# Designing a nanobody against shikimate kinase

One serine stands out at this site on shikimate kinase. It sits at the end of a helix, between acidic side chains and a nonpolar patch, and the starting nanobody hydrogen-bonds to it from both CDR1 and CDR2. Nothing here is measured: all structures and effects on binding are computed predictions.

Target sequence: MTVEAGTNVTLIGMPGSGKSTIGVVLAKRINRQFVDTDLVIQTSQQRTLQQIMDVDGFDRFCQIEEEAVLSLAVDYHVIATGGSVCYGPDGMAHLQKLGRIVFLKTSLATLEQRLSDMATRGIALKPGQSLEQLLHERNALYEKYAQITIECDGLNVERICERIEAALS

Starting nanobody: EVKLVESGGGLVQPGGSLRLSCAASGFDFSISRVGWYRQTPGKQRDLVADIAILDITNYGDSVKGRFTISRDNTKNTVYLQMNSLKPEDTAVYYCARIRGYRPDDNIYWGQGTQVTVSS

Numbering is sequential along each chain, not by an antibody scheme. Target residues are marked as such, and all others belong to the binder.

The serine is target S71. At the start, I53 lies against the neighbouring patch of target V40, A68 and L72, while the CDR3 arginines R97 and R99 pair with target E67. Each variant is built from the best design so far and compared with it.

## CDR1 and CDR2 around the serine

What does D28T/I31L/I53L do?

Result: The variant ranks higher and becomes the best design so far. In CDR1, T28 replaces a salt bridge to target R60 with a hydrogen bond. Residue 31 moves from target I64, E67 and S71 to target V40, I41, S44, Q45 and A68, and S32 gains a hydrogen bond to target E67. In CDR2, L53 keeps the isoleucine's contacts and adds a backbone-to-backbone hydrogen bond with target S71. Leucine branches farther from the backbone and may fit these surfaces better, but no single change can take the credit.

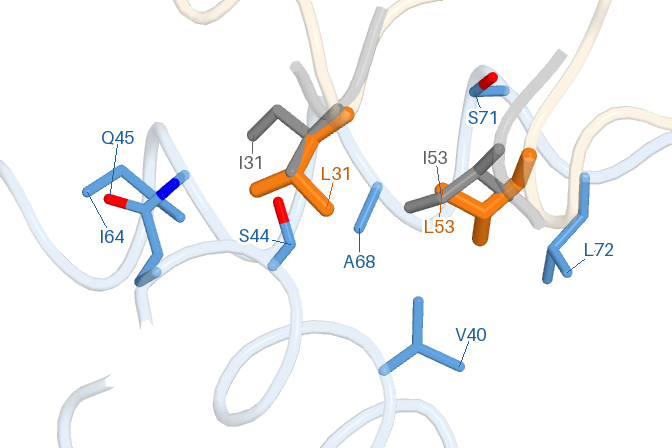
I31L and I53L with target V40, S44, Q45, I64, A68, S71 and L72, with old side chains gray, new ones orange and target residues blue. Only one of the repeated predictions is pictured each time, with dashes for its possible hydrogen bonds; only those that persist from model to model count as bonds in the text.

How does S32Q/R33Q/R97Y fare?

Result: It ranks far lower and is dropped. Before the changes, S32 hydrogen-bonds to target E67, R97 forms a salt bridge with that glutamate, and R33 rests against target S71. The variant cannot be placed reliably on the target, so its contacts are unknown. Losing the charge at 97 is one plausible cause, and crowding at 32 is another.

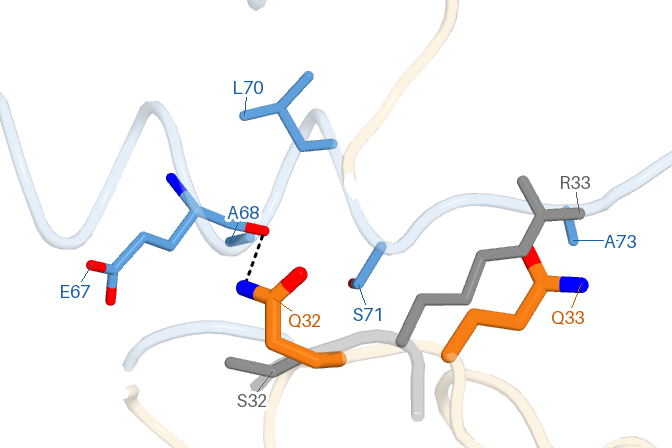
S32Q and R33Q beside target E67, A68, L70, S71 and A73.

What happens with S30V/L31I/L54G?

Result: This variant ranks much lower. Valine lacks the hydroxyl of S30, a residue that hydrogen-bonds to target S44, and glycine removes the side chain that L54 lays against target V40. Position 31 also returns to its starting shape. No dependable complex emerges to show which change matters most.

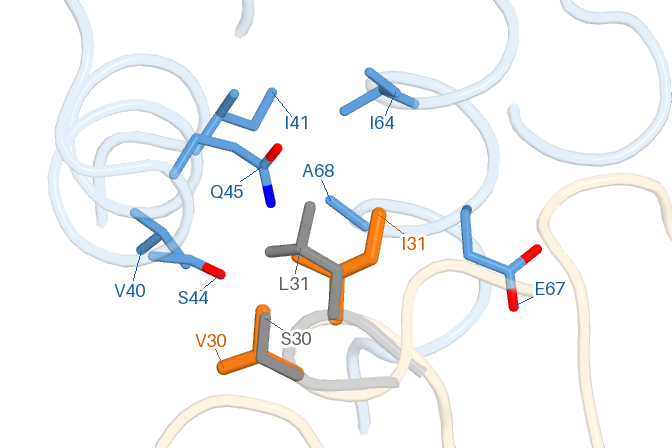
L31I and S30V, laid onto the earlier design's pose, near target V40, I41, S44, Q45 and A68.

Where does R33I/L53F/L54W rank?

Result: Far lower than the best design so far. The CDR2 leucines both touch target V40, and L53 also reaches target A68, S71 and L72. Aromatic rings keep the nonpolar character but may be too bulky here. The variant's position is uncertain, however, and replacing R33 beside target S71 could also explain the fall.

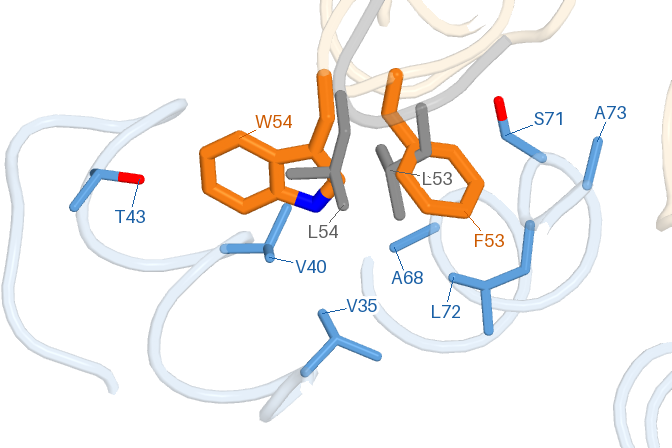
L53F and L54W, laid onto the earlier design's pose, near target V35, V40, A68, S71 and L72.

## The acidic patch and its neighbours

What is the effect of L31Y/R99L?

Result: The pair ranks far lower, with no trustworthy model of the complex. R99 forms salt bridges with target E66, E67 and D90 while lying against target L70. Leucine could supply the nonpolar contact but not the charge. Tyrosine may also overfill the space L31 occupies between target I41 and A68.

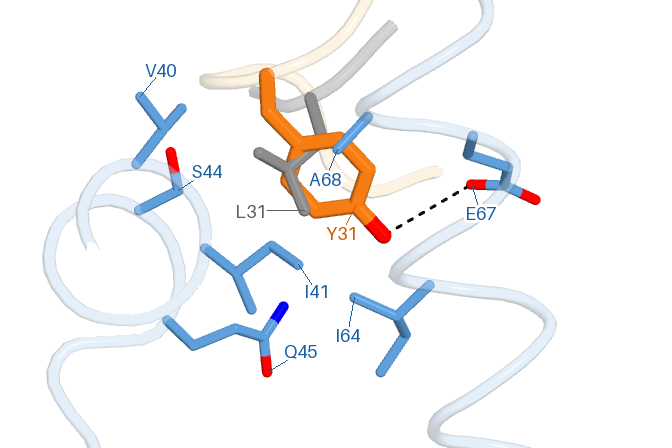
L31Y among target V40, I41, S44, Q45, I64, E67 and A68.

How does S32G compare?

Result: It ranks higher and is carried forward. The serine's contacts with target E67 disappear, and the glycine backbone hydrogen-bonds to target S71. F27 now settles against target E67, while R99 loses its salt bridge to that residue. Removing the side chain may let CDR1 sit more comfortably against the helix, which suggests that a hydrogen bond is not always worth the space it takes.

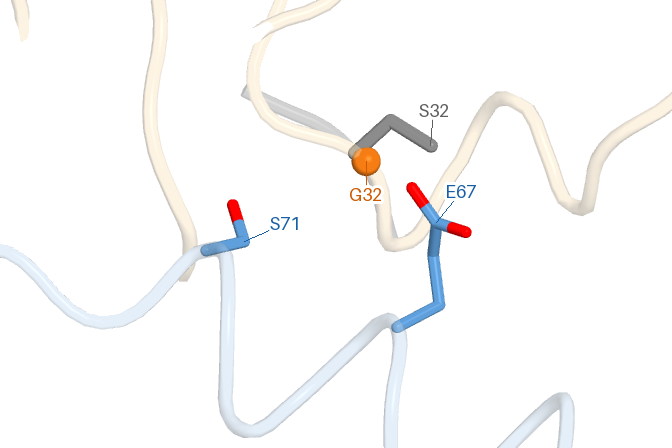
S32G beside target E67 and S71.

What follows from G32S/R97K?

Result: The variant ranks lower, so G32 and R97 stay. Serine regains its hydrogen bond to target E67, but F27 leaves that glutamate and S30 loses a hydrogen bond to target Q45. The binder's new lysine keeps the salt bridge to target E67, and R99 gains close contact with target D90. Given the previous variant, the serine is a likely contributor, though the lysine is not tested alone.

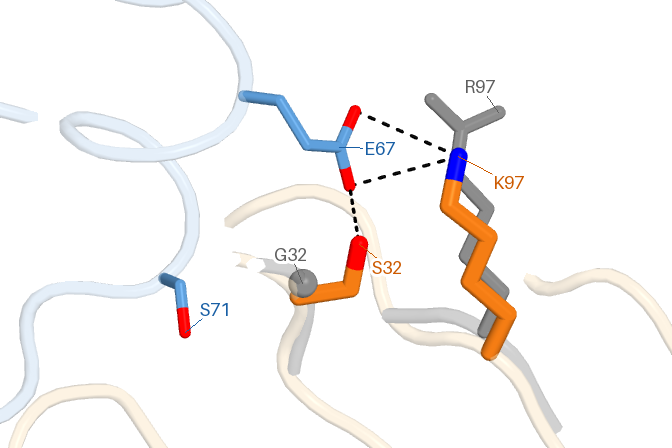
G32S and R97K beside target E67 and S71.

What does R99H do?

Result: This change alone ranks much lower. The arginine reaches across target L70 and pairs with target E66 and D90, whereas the histidine variant has no reliable placement. Histidine is shorter and mostly uncharged at neutral pH. A need for a long, positive side chain would fit both this variant and the earlier one containing R99L.

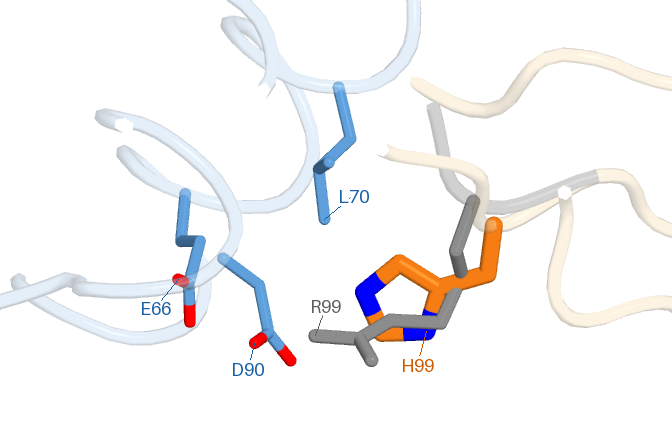
R99H with target E66, L70 and D90.

## The nonpolar patch and the CDR3 rim

How does L31H/L53W fare?

Result: It ranks far lower and is set aside. L31 nestles among target I41, S44, Q45 and A68, and L53 covers the adjoining patch. A polar ring at 31 and a very large one at 53 probably match these surfaces poorly, but the modelled complex is too uncertain to show how.

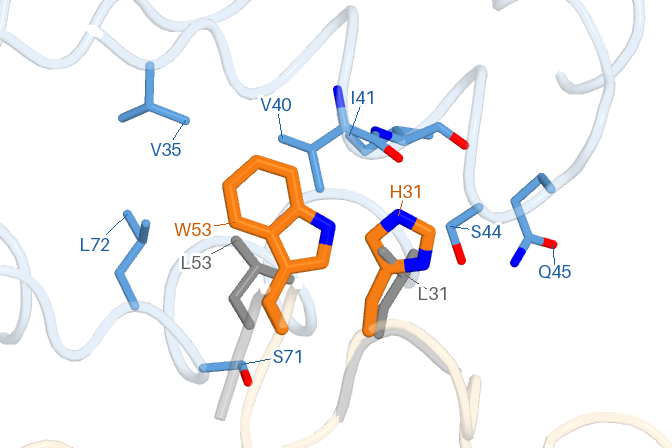
L31H and L53W, laid onto the earlier design's pose, near target V40, I41, S44, Q45, S71 and L72.

What happens with P103D/D105G?

Result: The variant ranks higher, and both changes join the best design so far. Neither CDR3 position touches the target consistently, before or after. The residue between them, D104, gains a salt bridge to target K97. Removing a rigid proline and adding a flexible glycine may let the loop turn D104 toward that lysine, although the effects of the two changes cannot be separated.

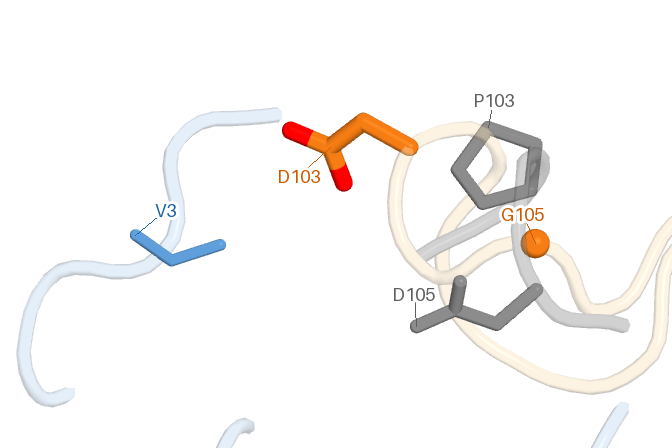
P103D and D105G, with the old binder laid onto the new pose and target V3 drawn.

Where does L31K/L53Q/G100A rank?

Result: Much lower, and without a convincing position on the target. Lysine and glutamine bring charged or polar ends to surfaces around target A68 that the leucines cover, and burying such groups is usually costly. In CDR3, G100 makes a backbone-to-backbone hydrogen bond with target L70, which an added methyl group might disturb. Any of the three could contribute.

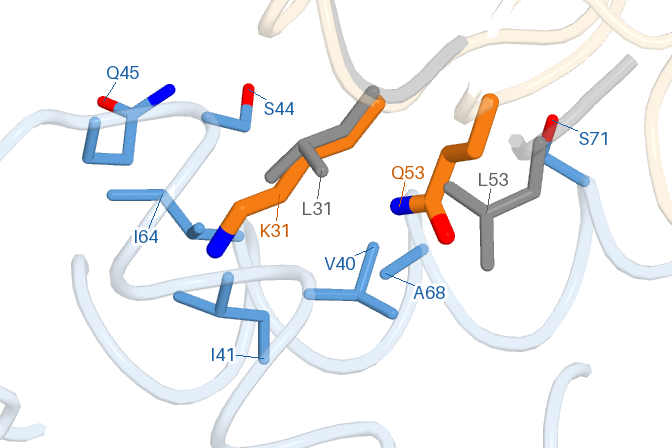
L31K and L53Q, laid onto the earlier design's pose, near target V40, I41, S44, Q45, A68 and S71.

## Along the central helix

What is the effect of R33N?

Result: The variant ranks far lower. Asparagine still touches target S71, but the backbone hydrogen bond to it is gone. The losses spread: F27 leaves target E67, L31 leaves target I41, and G100 no longer bonds to target L70. R99 regains its salt bridge to target E67, which does not compensate. R33 therefore seems to help position both CDR1 and CDR3.

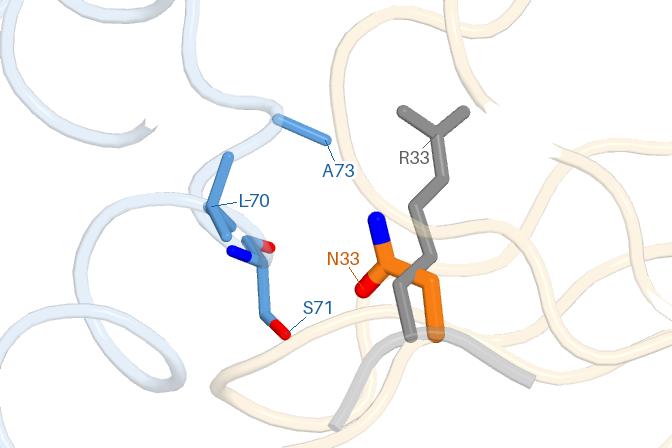
R33N beside target L70, S71 and A73.

How does G32R compare?

Result: Arginine ranks far lower than glycine here. G32 only grazes target E67 and S71, and the nearby acid might seem a natural partner for a positive charge, yet no credible complex is predicted. Limited room would explain this, along with the advantage of glycine over serine and the poor showing of the variant containing S32Q.

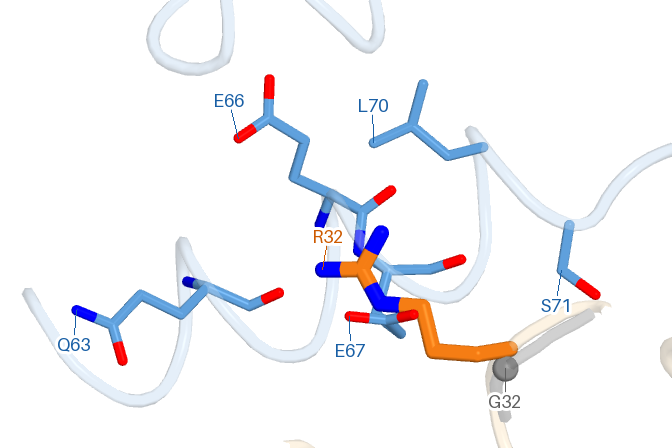
G32R, laid onto the earlier design's pose, near target Q63, E66, E67, L70 and S71.

What follows from F27Y/A52S?

Result: Together they rank much lower. F27 leans on target E67, while A52 in CDR2 just brushes target S71 and A73. Each change adds only a hydroxyl group, which can be costly if buried without a partner. The variant cannot be placed with confidence, and the earlier contacts do not explain so large a fall.

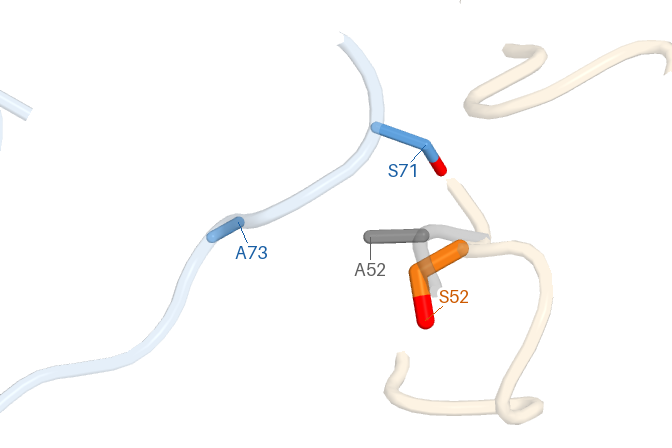
A52S, laid onto the earlier design's pose, beside target S71 and A73.

What does A52I/D103R do?

Result: It ranks far lower, and its contacts cannot be read reliably. Isoleucine adds bulk where alanine sits close to target S71 and A73. D103 has no lasting target contact, but reversing its charge could disturb the pairing of D104 with target K97. Both explanations are tentative.

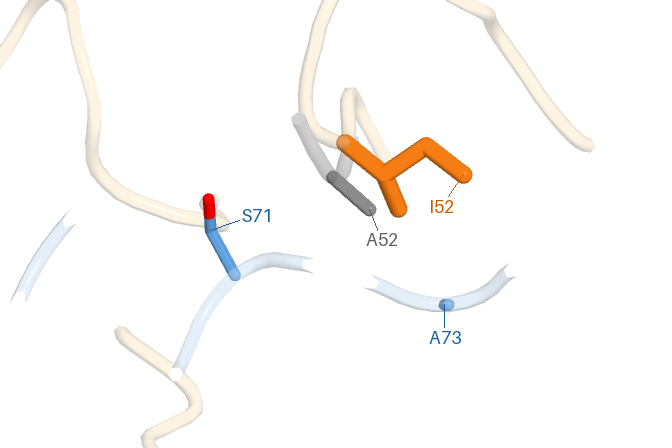
A52I beside target S71 and A73.

How does G32S/L53I fare?

Result: Restoring these two starting residues ranks much lower. S32 again bonds to target E67, as does R99, while F27 loses its contact there. I53 no longer reaches target A68 and lacks the backbone-to-backbone bond with target S71, though a hydrogen bond to that serine is still present. L31 also parts from target I41, and L54 from target V40. The polar gains apparently do not offset the looser packing.

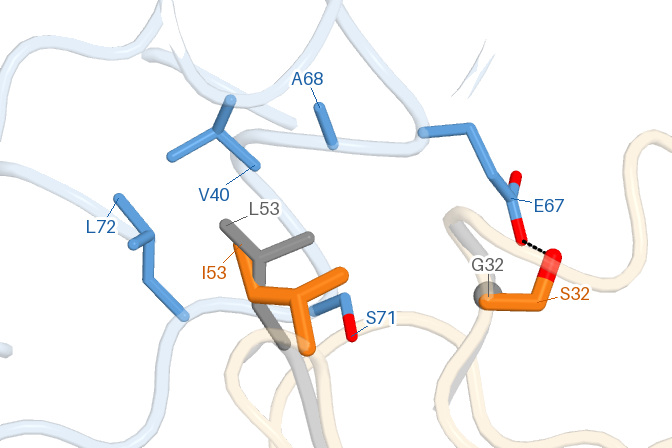
L53I and G32S with target V40, E67, A68, S71 and L72.

What happens with L53T?

Result: Threonine ranks far lower, so leucine stays. L53 spans target V40, A68, S71 and L72, while the variant has no well-defined place on the target. Threonine is shorter, more polar and branched next to the backbone. Since variants with isoleucine, glutamine or aromatic rings here also rank lower, the patch seems to select for shape as well as nonpolar character.

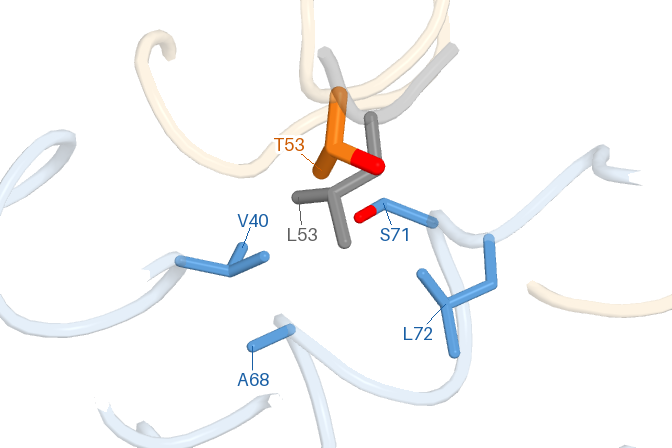
L53T with target V40, A68, S71 and L72.

## The whole interface

The best design overall carries D28T/I31L/S32G/I53L/P103D/D105G. It ranks far higher than the start, and its interface is predicted with confidence.

Final sequence: EVKLVESGGGLVQPGGSLRLSCAASGFTFSLGRVGWYRQTPGKQRDLVADIALLDITNYGDSVKGRFTISRDNTKNTVYLQMNSLKPEDTAVYYCARIRGYRDDGNIYWGQGTQVTVSS

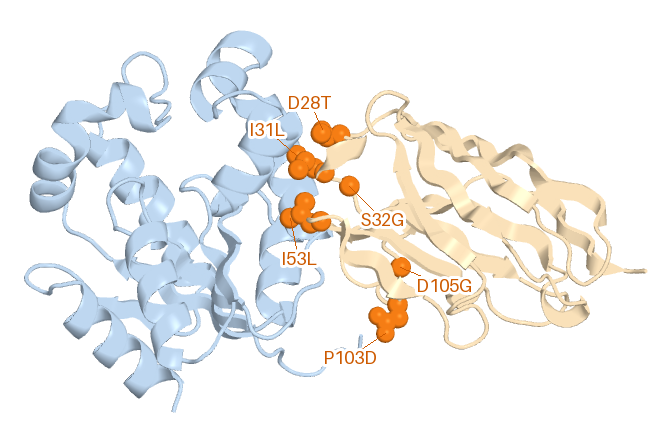
The final complex, with the target pale blue, the binder pale orange and side chains that differ from the start shown as orange spheres.

## What this target wants from a binder

The predictions favor a binder whose backbone lies close to the end of the central helix, with L31, R33 and L53 hydrogen-bonding to target S71 and G100 to target L70. Single changes support glycine at 32, arginine at 33 and leucine at 53, the last covering target V40, A68 and L72. Leucine also appears to suit position 31, against target I41 and A68, although it is only tested alongside other changes.

Around that core, the favored design matches charges: R97 with target E67, R99 with target E66 and D90, and D104 with target K97. The evidence for a long, positive side chain is clearest at 99. Small polar residues at 28 and 30 meet target R60, S44 and Q45, while F27, L54 and Y101 rest on target E67, V40 and H94 respectively.

The predictions argue against adding a side chain at 32, shortening the arginines at 33 and 99, or putting polar or aromatic residues at 31 and 53. More tentatively, they favor keeping alanine at 52. They also discourage extra polar contacts with target E67 when these come at the expense of the surrounding packing.